Biochemist: The site on this DUF3969 domain-containing protein from Psychrobacter is largely helical, with leucines and isoleucines lying among charged and polar side chains. How does a nanobody cover the greasy parts while accommodating neighbours that prefer water?

The target sequence is: MNSNDMIVSTFLIGIIRLLRLGEISIDQAHFLIFCPGALSRIEENNDLKGLAPIITQALELEDILSILGIEKYQQELTQLEQILVKRLTFDGHEFL

The starting nanobody is: EVQLVESGGGLVQAGGSLRLSCVASGIDIISDLMAWYRQPPGNERDWVATIYDGRTSYADSVKGRFTVSRDNAKNTLYLQMNSLEPEDTATYYCWDFVRDIWGQGTLVTVSS

Structural biologist: Every structure and outcome we discuss is a computational prediction, with no measurement behind it. Numbering is sequential along each chain and follows no antibody scheme.

At the start, the binder's Leu33 in CDR1, Tyr52 in CDR2, and Trp95, Phe97 and Val98 in CDR3 cover a surface that includes the target's Pro53, Ile54 and Ile83. Binder Asp32 forms a salt bridge with target Lys86, as does binder Arg55 with target Glu76.

Biochemist: What does Val98→Tyr do in CDR3?

Structural biologist: It is predicted to be severely damaging. Valine rests against target Ile83 and Lys86, whereas the tyrosine variant cannot be placed reliably on the target. The ring may be too bulky for this spot. The starting design remains the running best.

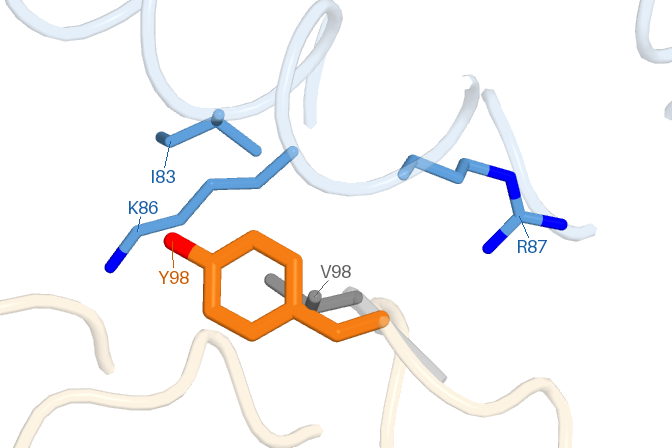
Val98→Tyr near target Ile83, Lys86 and Arg87, with the old side chain gray, the new one orange and target residues blue. Here and below, any dashes link polar atoms that lie close in one sampled model; the text counts only contacts that most of the models share.

Biochemist: And Tyr52→Leu, in CDR2?

Structural biologist: That variant outperforms the start in silico and becomes the running best. Leucine keeps tyrosine's contacts with target Gln57 and Ile83 and exchanges Leu80 for Gln79. Binder Arg55 gains a hydrogen bond to the backbone of target Gln57 and settles against Ile64 and Glu76, although binder Val98 loses target Ile83. A smaller, nonpolar side chain may let the loop sit more comfortably.

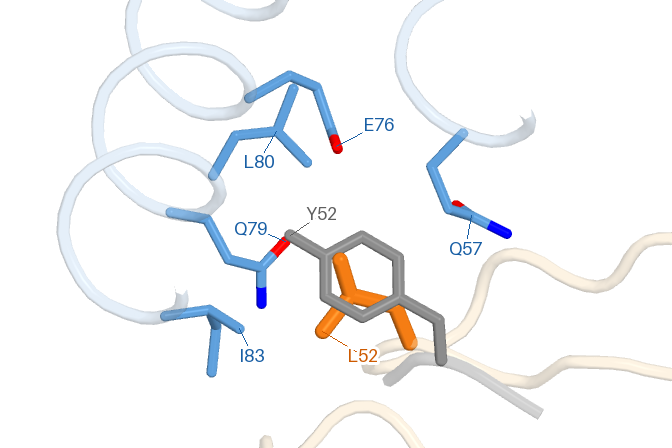
Tyr52→Leu beside target Gln57, Gln79, Leu80 and Ile83.

Biochemist: What about Leu52→Ile and Ser57→Ala in CDR2, together with Phe97→Trp in CDR3?

Structural biologist: They underperform badly in silico. Isoleucine meets the same residues as leucine, and alanine, like serine, only grazes the target. Phe97 lies among target Leu51, Ile54, Ile83, Leu84 and Arg87, with a backbone hydrogen bond to Arg87. Tryptophan bonds to the backbone of target Gly50 instead and reaches Pro53, but gives up Leu51 and Leu84. That suggests a poorer fit in a hydrophobic pocket, though the blame cannot be assigned to one mutation.

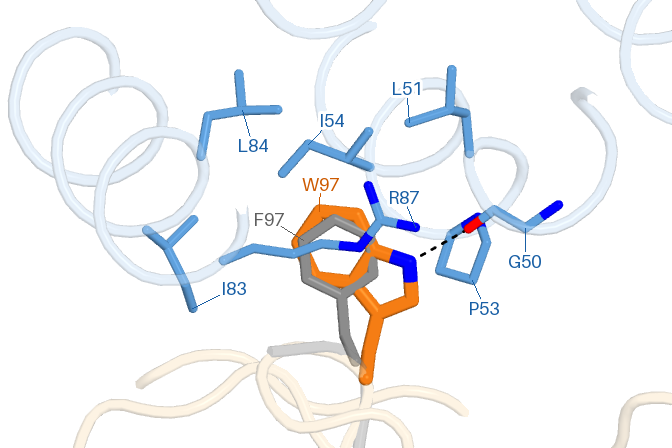
Phe97→Trp among target Gly50, Leu51, Ile54, Ile83, Leu84 and Arg87.

Biochemist: How does Ser57→Arg fare?

Structural biologist: It is predicted to be damaging. Where serine brushes target Thr56, Gln57 and Glu60, arginine lies against Thr56 and forms a salt bridge with Glu60. However, binder Arg55 loses its hydrogen bond to target Gln57 and its contact with Ile64. The new charge pair may not repay the disturbance to that neighbour.

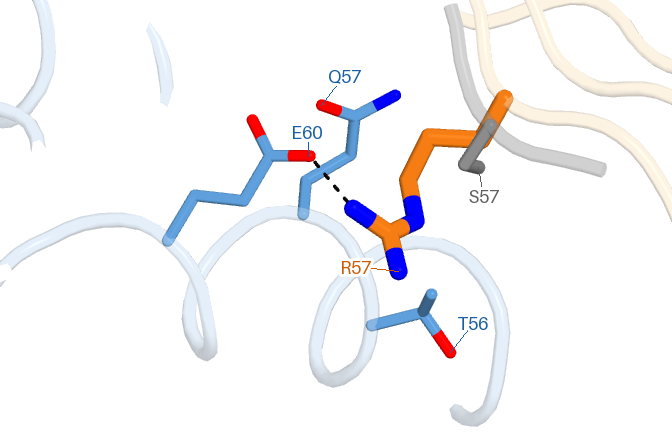
Ser57→Arg with target Thr56, Gln57 and Glu60.

Biochemist: What happens with Asp53→Gly, also in CDR2?

Structural biologist: The mutation is predicted to be advantageous, and it joins Leu52 in the running best. Both residues only skim target Gln79, while binder Val98 regains target Ile83. The local contacts do not explain the gain; removing a charge or freeing the backbone might help the loop settle.

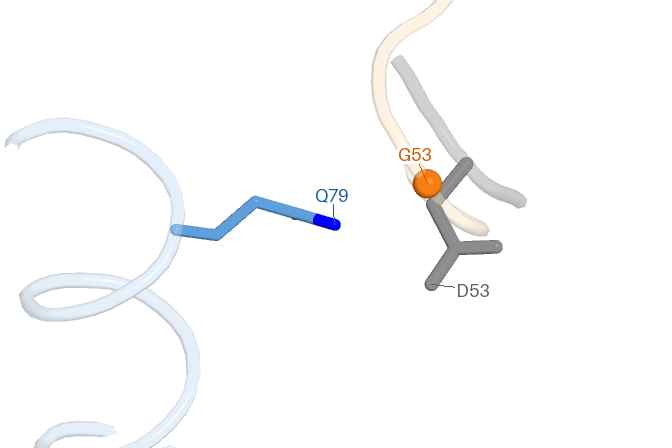
Asp53→Gly near target Gln79.

Biochemist: Suppose Ile29→Phe in CDR1 comes with Gly53→Asn and Gly54→Ser in CDR2.

Structural biologist: This variant underperforms the running best in silico. Binder positions 29 and 54 have no lasting contact before or after. Asn53 gains a hydrogen bond to target Gln79, while binder Leu52 trades Gln79 for target Leu80. Losing flexible glycines could cost more than an exposed hydrogen bond returns, but the mutations are not tested separately.

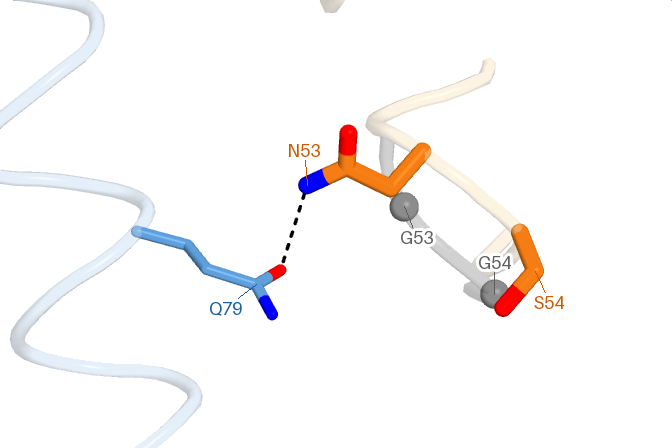
Gly53→Asn and Gly54→Ser near target Gln79.

Biochemist: And Ile30→Glu in CDR1, with Thr50→Pro and Gly54→Glu in CDR2?

Structural biologist: Together they are predicted to be advantageous, and all three are carried forward. Neither glutamate engages the target steadily, nor do the residues they replace. Thr50 touches target Gln57, whereas proline lays its nonpolar ring against target Pro53.

The framework joins in too: binder Tyr37 meets target Pro53, and binder Glu44 forms a salt bridge with target Lys49, although binder Asp46 comes near the similarly charged target Glu43. The broader interface may explain the gain, which belongs to the set as a whole.

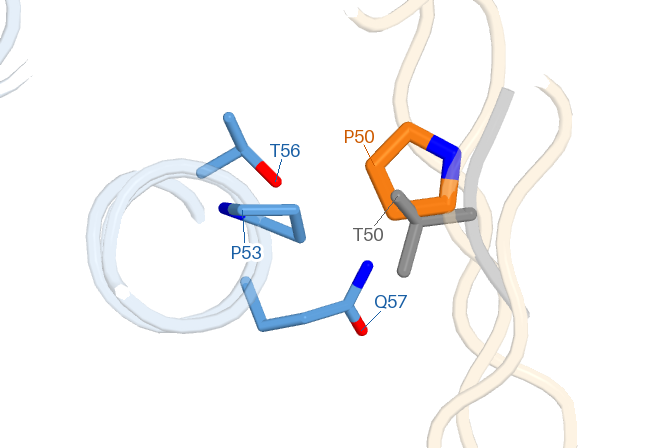
Thr50→Pro beside target Pro53, Thr56 and Gln57.

Biochemist: What comes of Ser31→Asp, Ser57→Arg and Phe97→Tyr, one in each CDR?

Structural biologist: The combination is predicted to be very damaging, and it yields no trustworthy pose. In the running best, Ser31 grazes target Ile83 and Lys86, Ser57 now hydrogen-bonds to target Gln57 and the backbone of Thr56, and Phe97 occupies its pocket. Arginine could disrupt those bonds, and tyrosine could bury a hydroxyl among nonpolar groups, but both explanations are conjecture.

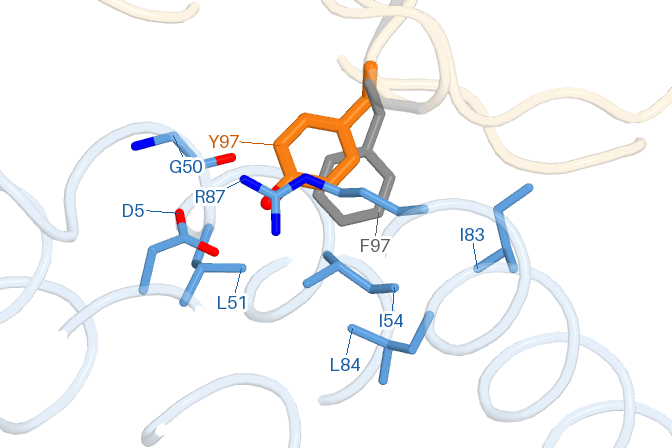
Phe97→Tyr, laid onto the earlier design's pose, among target Leu51, Ile54, Ile83, Leu84 and Arg87.

Biochemist: How about Leu33→Trp in CDR1?

Structural biologist: It underperforms by a wide margin in silico. Leucine fits against target Pro53, Ile54 and Gln57; with tryptophan, the binder's placement becomes uncertain. There is probably too little room against that helix for an indole ring.

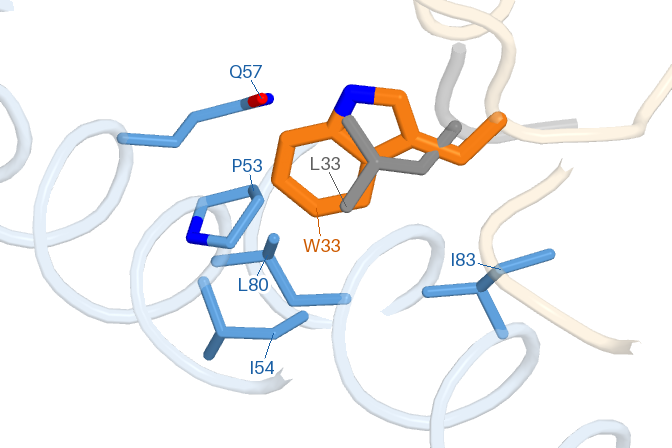
Leu33→Trp with target Pro53, Ile54, Gln57, Leu80 and Ile83.

Biochemist: Take Ser31→Leu, Arg55→Lys and Arg99→Asn, again spanning the three CDRs.

Structural biologist: Heavy damage is predicted. Leu31, like serine, hardly reaches the target. Lys55 lies along target Gln57, Glu60 and Ile64 but lacks arginine's salt bridge to Glu76. Asn99 keeps the contact with target Phe90 and removes a positive charge near Lys86, yet binder Asp32 loses its bridge to that lysine. Losing these charge pairs is a plausible cause, with no single mutation isolated.

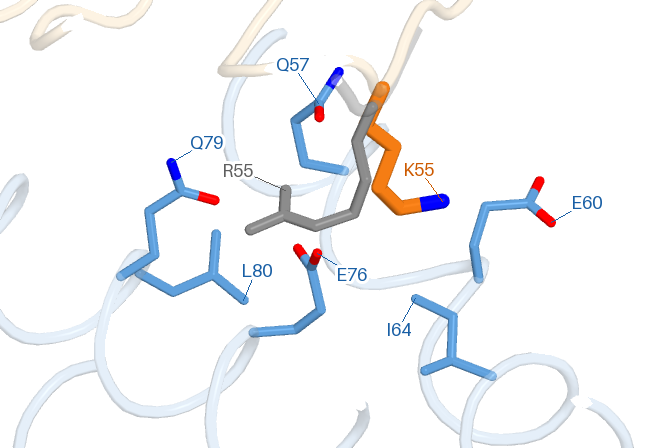
Arg55→Lys near target Gln57, Glu60, Ile64 and Glu76.

Biochemist: What does Leu52→Phe do in CDR2?

Structural biologist: It is predicted to be tolerated, with about the same standing, so the running best keeps leucine. Here leucine touches target Gln57 and Gln79, and phenylalanine adds Leu80 and Ile83. The position seems to accept a larger nonpolar group without rewarding the extra contact.

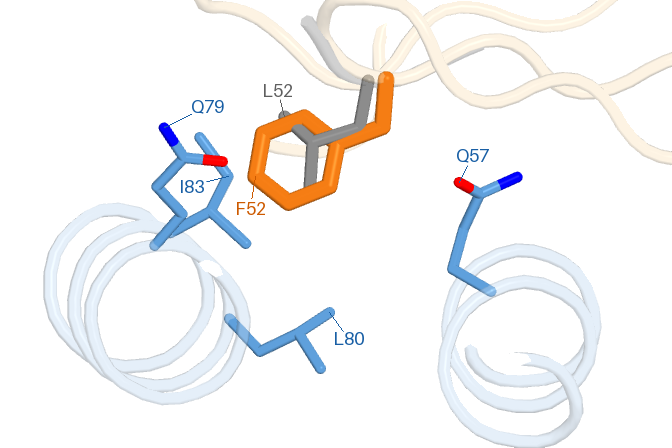
Leu52→Phe beside target Gln57, Gln79, Leu80 and Ile83.

Biochemist: And Leu52→His combined with Phe97→Tyr and Val98→Asp?

Structural biologist: That variant greatly underperforms in silico, with no dependable arrangement of the complex. All three mutations put polar groups in place of nonpolar ones. Besides the contacts of Leu52 and Phe97, they put at risk those of Val98, which now nestles against target Ile83, Lys86, Arg87 and Phe90 and makes a backbone hydrogen bond to His93. Stripping water from the new groups may be too costly, though their separate effects are unknown.

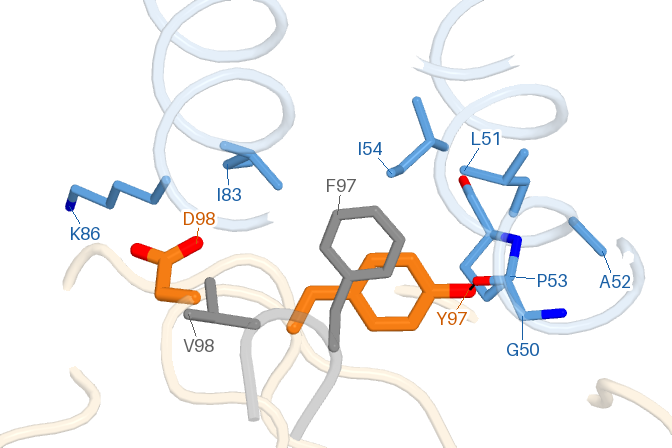
Phe97→Tyr and Val98→Asp with target Leu51, Pro53, Ile54, Ile83 and Lys86.

Biochemist: What about Phe97→Leu alone?

Structural biologist: This is predicted to be highly damaging. Phenylalanine spans the pocket from target Leu51 and Ile54 to Ile83, Leu84 and Arg87, and the leucine variant finds no convincing pose. Since leucine is also hydrophobic, the size and flat shape of the ring probably matter. The tryptophan and tyrosine variants are consistent with that, although they carry other mutations.

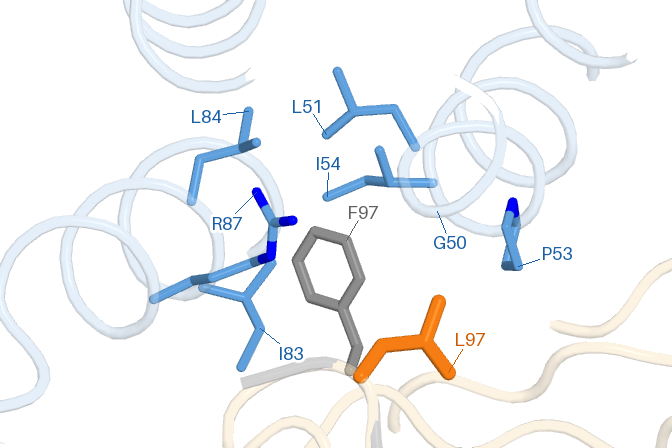
Phe97→Leu, laid onto the earlier design's pose, among target Leu51, Ile54, Ile83, Leu84 and Arg87.

Biochemist: And next door, Val98→Met?

Structural biologist: Methionine underperforms sharply in silico. It retains target Ile83 and Lys86 but loses Arg87, Phe90 and the backbone hydrogen bond to His93. The bridge from binder Asp32 to target Lys86 goes as well. Taken with the tyrosine and aspartate variants, this suggests a need for a compact, nonpolar side chain.

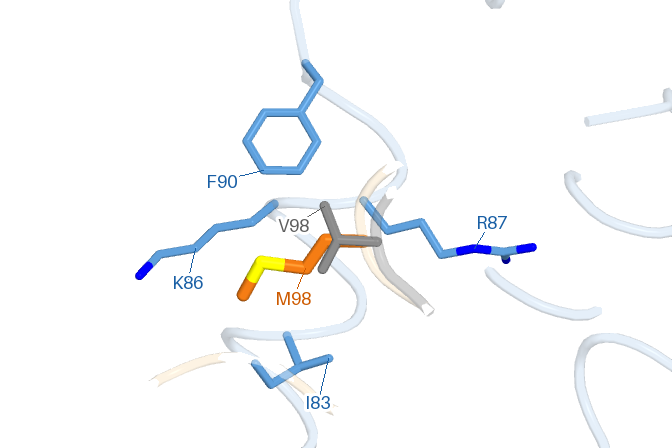
Val98→Met beside target Ile83, Lys86, Arg87 and Phe90.

Biochemist: How does Arg99→Ser in CDR3 turn out?

Structural biologist: It is predicted to be damaging. Serine still touches target Phe90 and removes the like-charge approach to Lys86, which might sound helpful. But binder Asp32 loses its salt bridge to that lysine, as it does in the Asn99 variant. Arginine may support the surrounding geometry despite the apparent repulsion.

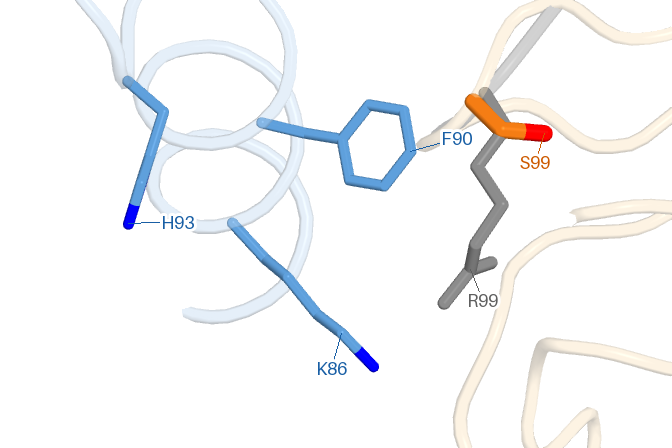
Arg99→Ser near target Lys86, Phe90 and His93.

Biochemist: What is the effect of Leu52→Asn in CDR2?

Structural biologist: In silico, it falls far below the running best. Leucine's packing against target Gln57 and Gln79 gives way to a hydrogen bond with Gln57. Binder Arg55 and Ser57 gain polar contacts with target Glu60, but binder Leu33 loses target Pro53, and binder Ser57 loses its bond to target Gln57. With phenylalanine tolerated here and leucine favored over tyrosine, nonpolar packing seems worth more than added polar bonds.

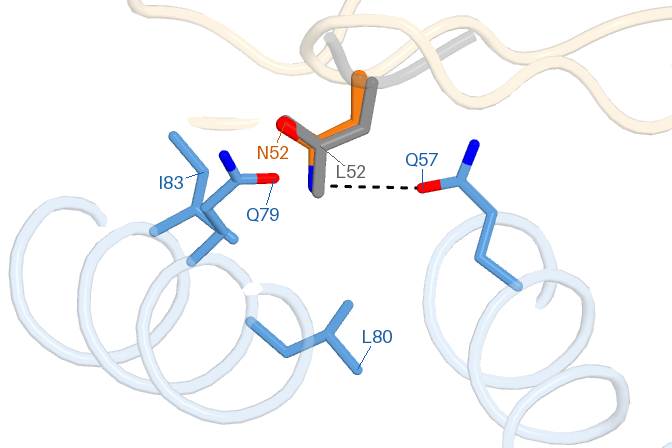
Leu52→Asn with target Gln57, Gln79, Leu80 and Ile83.

Biochemist: And Arg99→Tyr in CDR3?

Structural biologist: Tyrosine underperforms arginine in silico. It keeps target Phe90 and replaces the like-charge approach to Lys86 with a hydrogen bond. Elsewhere, however, binder Tyr37 leaves target Pro53, and binder Glu44 loses its bridge to target Lys49. The local gain may come with a shift that loosens the framework contacts.

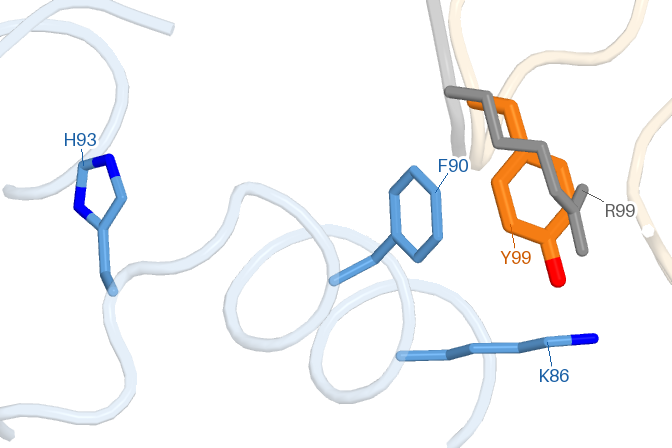
Arg99→Tyr near target Lys86, Phe90 and His93.

Biochemist: Which design comes out best overall?

Structural biologist: The one carrying Ile30→Glu, Thr50→Pro, Tyr52→Leu, Asp53→Gly and Gly54→Glu. It far outperforms the start in silico, and its interface is predicted with confidence.

Its sequence is: EVQLVESGGGLVQAGGSLRLSCVASGIDIESDLMAWYRQPPGNERDWVAPILGERTSYADSVKGRFTVSRDNAKNTLYLQMNSLEPEDTATYYCWDFVRDIWGQGTLVTVSS

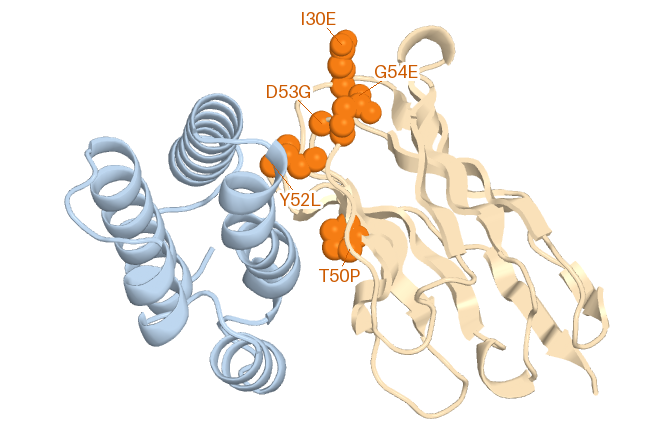
The whole final complex, with the target pale blue, the binder pale orange and side chains that differ from the start as orange spheres.

Biochemist: So what does this target want from a binder?

Structural biologist: The predictions favor a closely fitted nonpolar core. On the binder, that means phenylalanine at 97 for the pocket around target Leu51 and Leu84, compact valine at 98, leucine at 33, and leucine or phenylalanine at 52. In CDR2 they also favor glycine at 53, and Pro50 as part of a set with Glu54 and CDR1's Glu30.

Around that core, the favored design pairs binder Asp32, Glu44 and Arg55 with target Lys86, Lys49 and Glu76, respectively. It keeps binder Ser57 for hydrogen bonding and binder Arg99 against target Phe90.

The predictions argue against extra bulk at binder positions 33 and 98, replacing Phe97, and putting polar groups into the core. They also discourage adding a hydrogen bond or salt bridge at the expense of contacts elsewhere in the interface.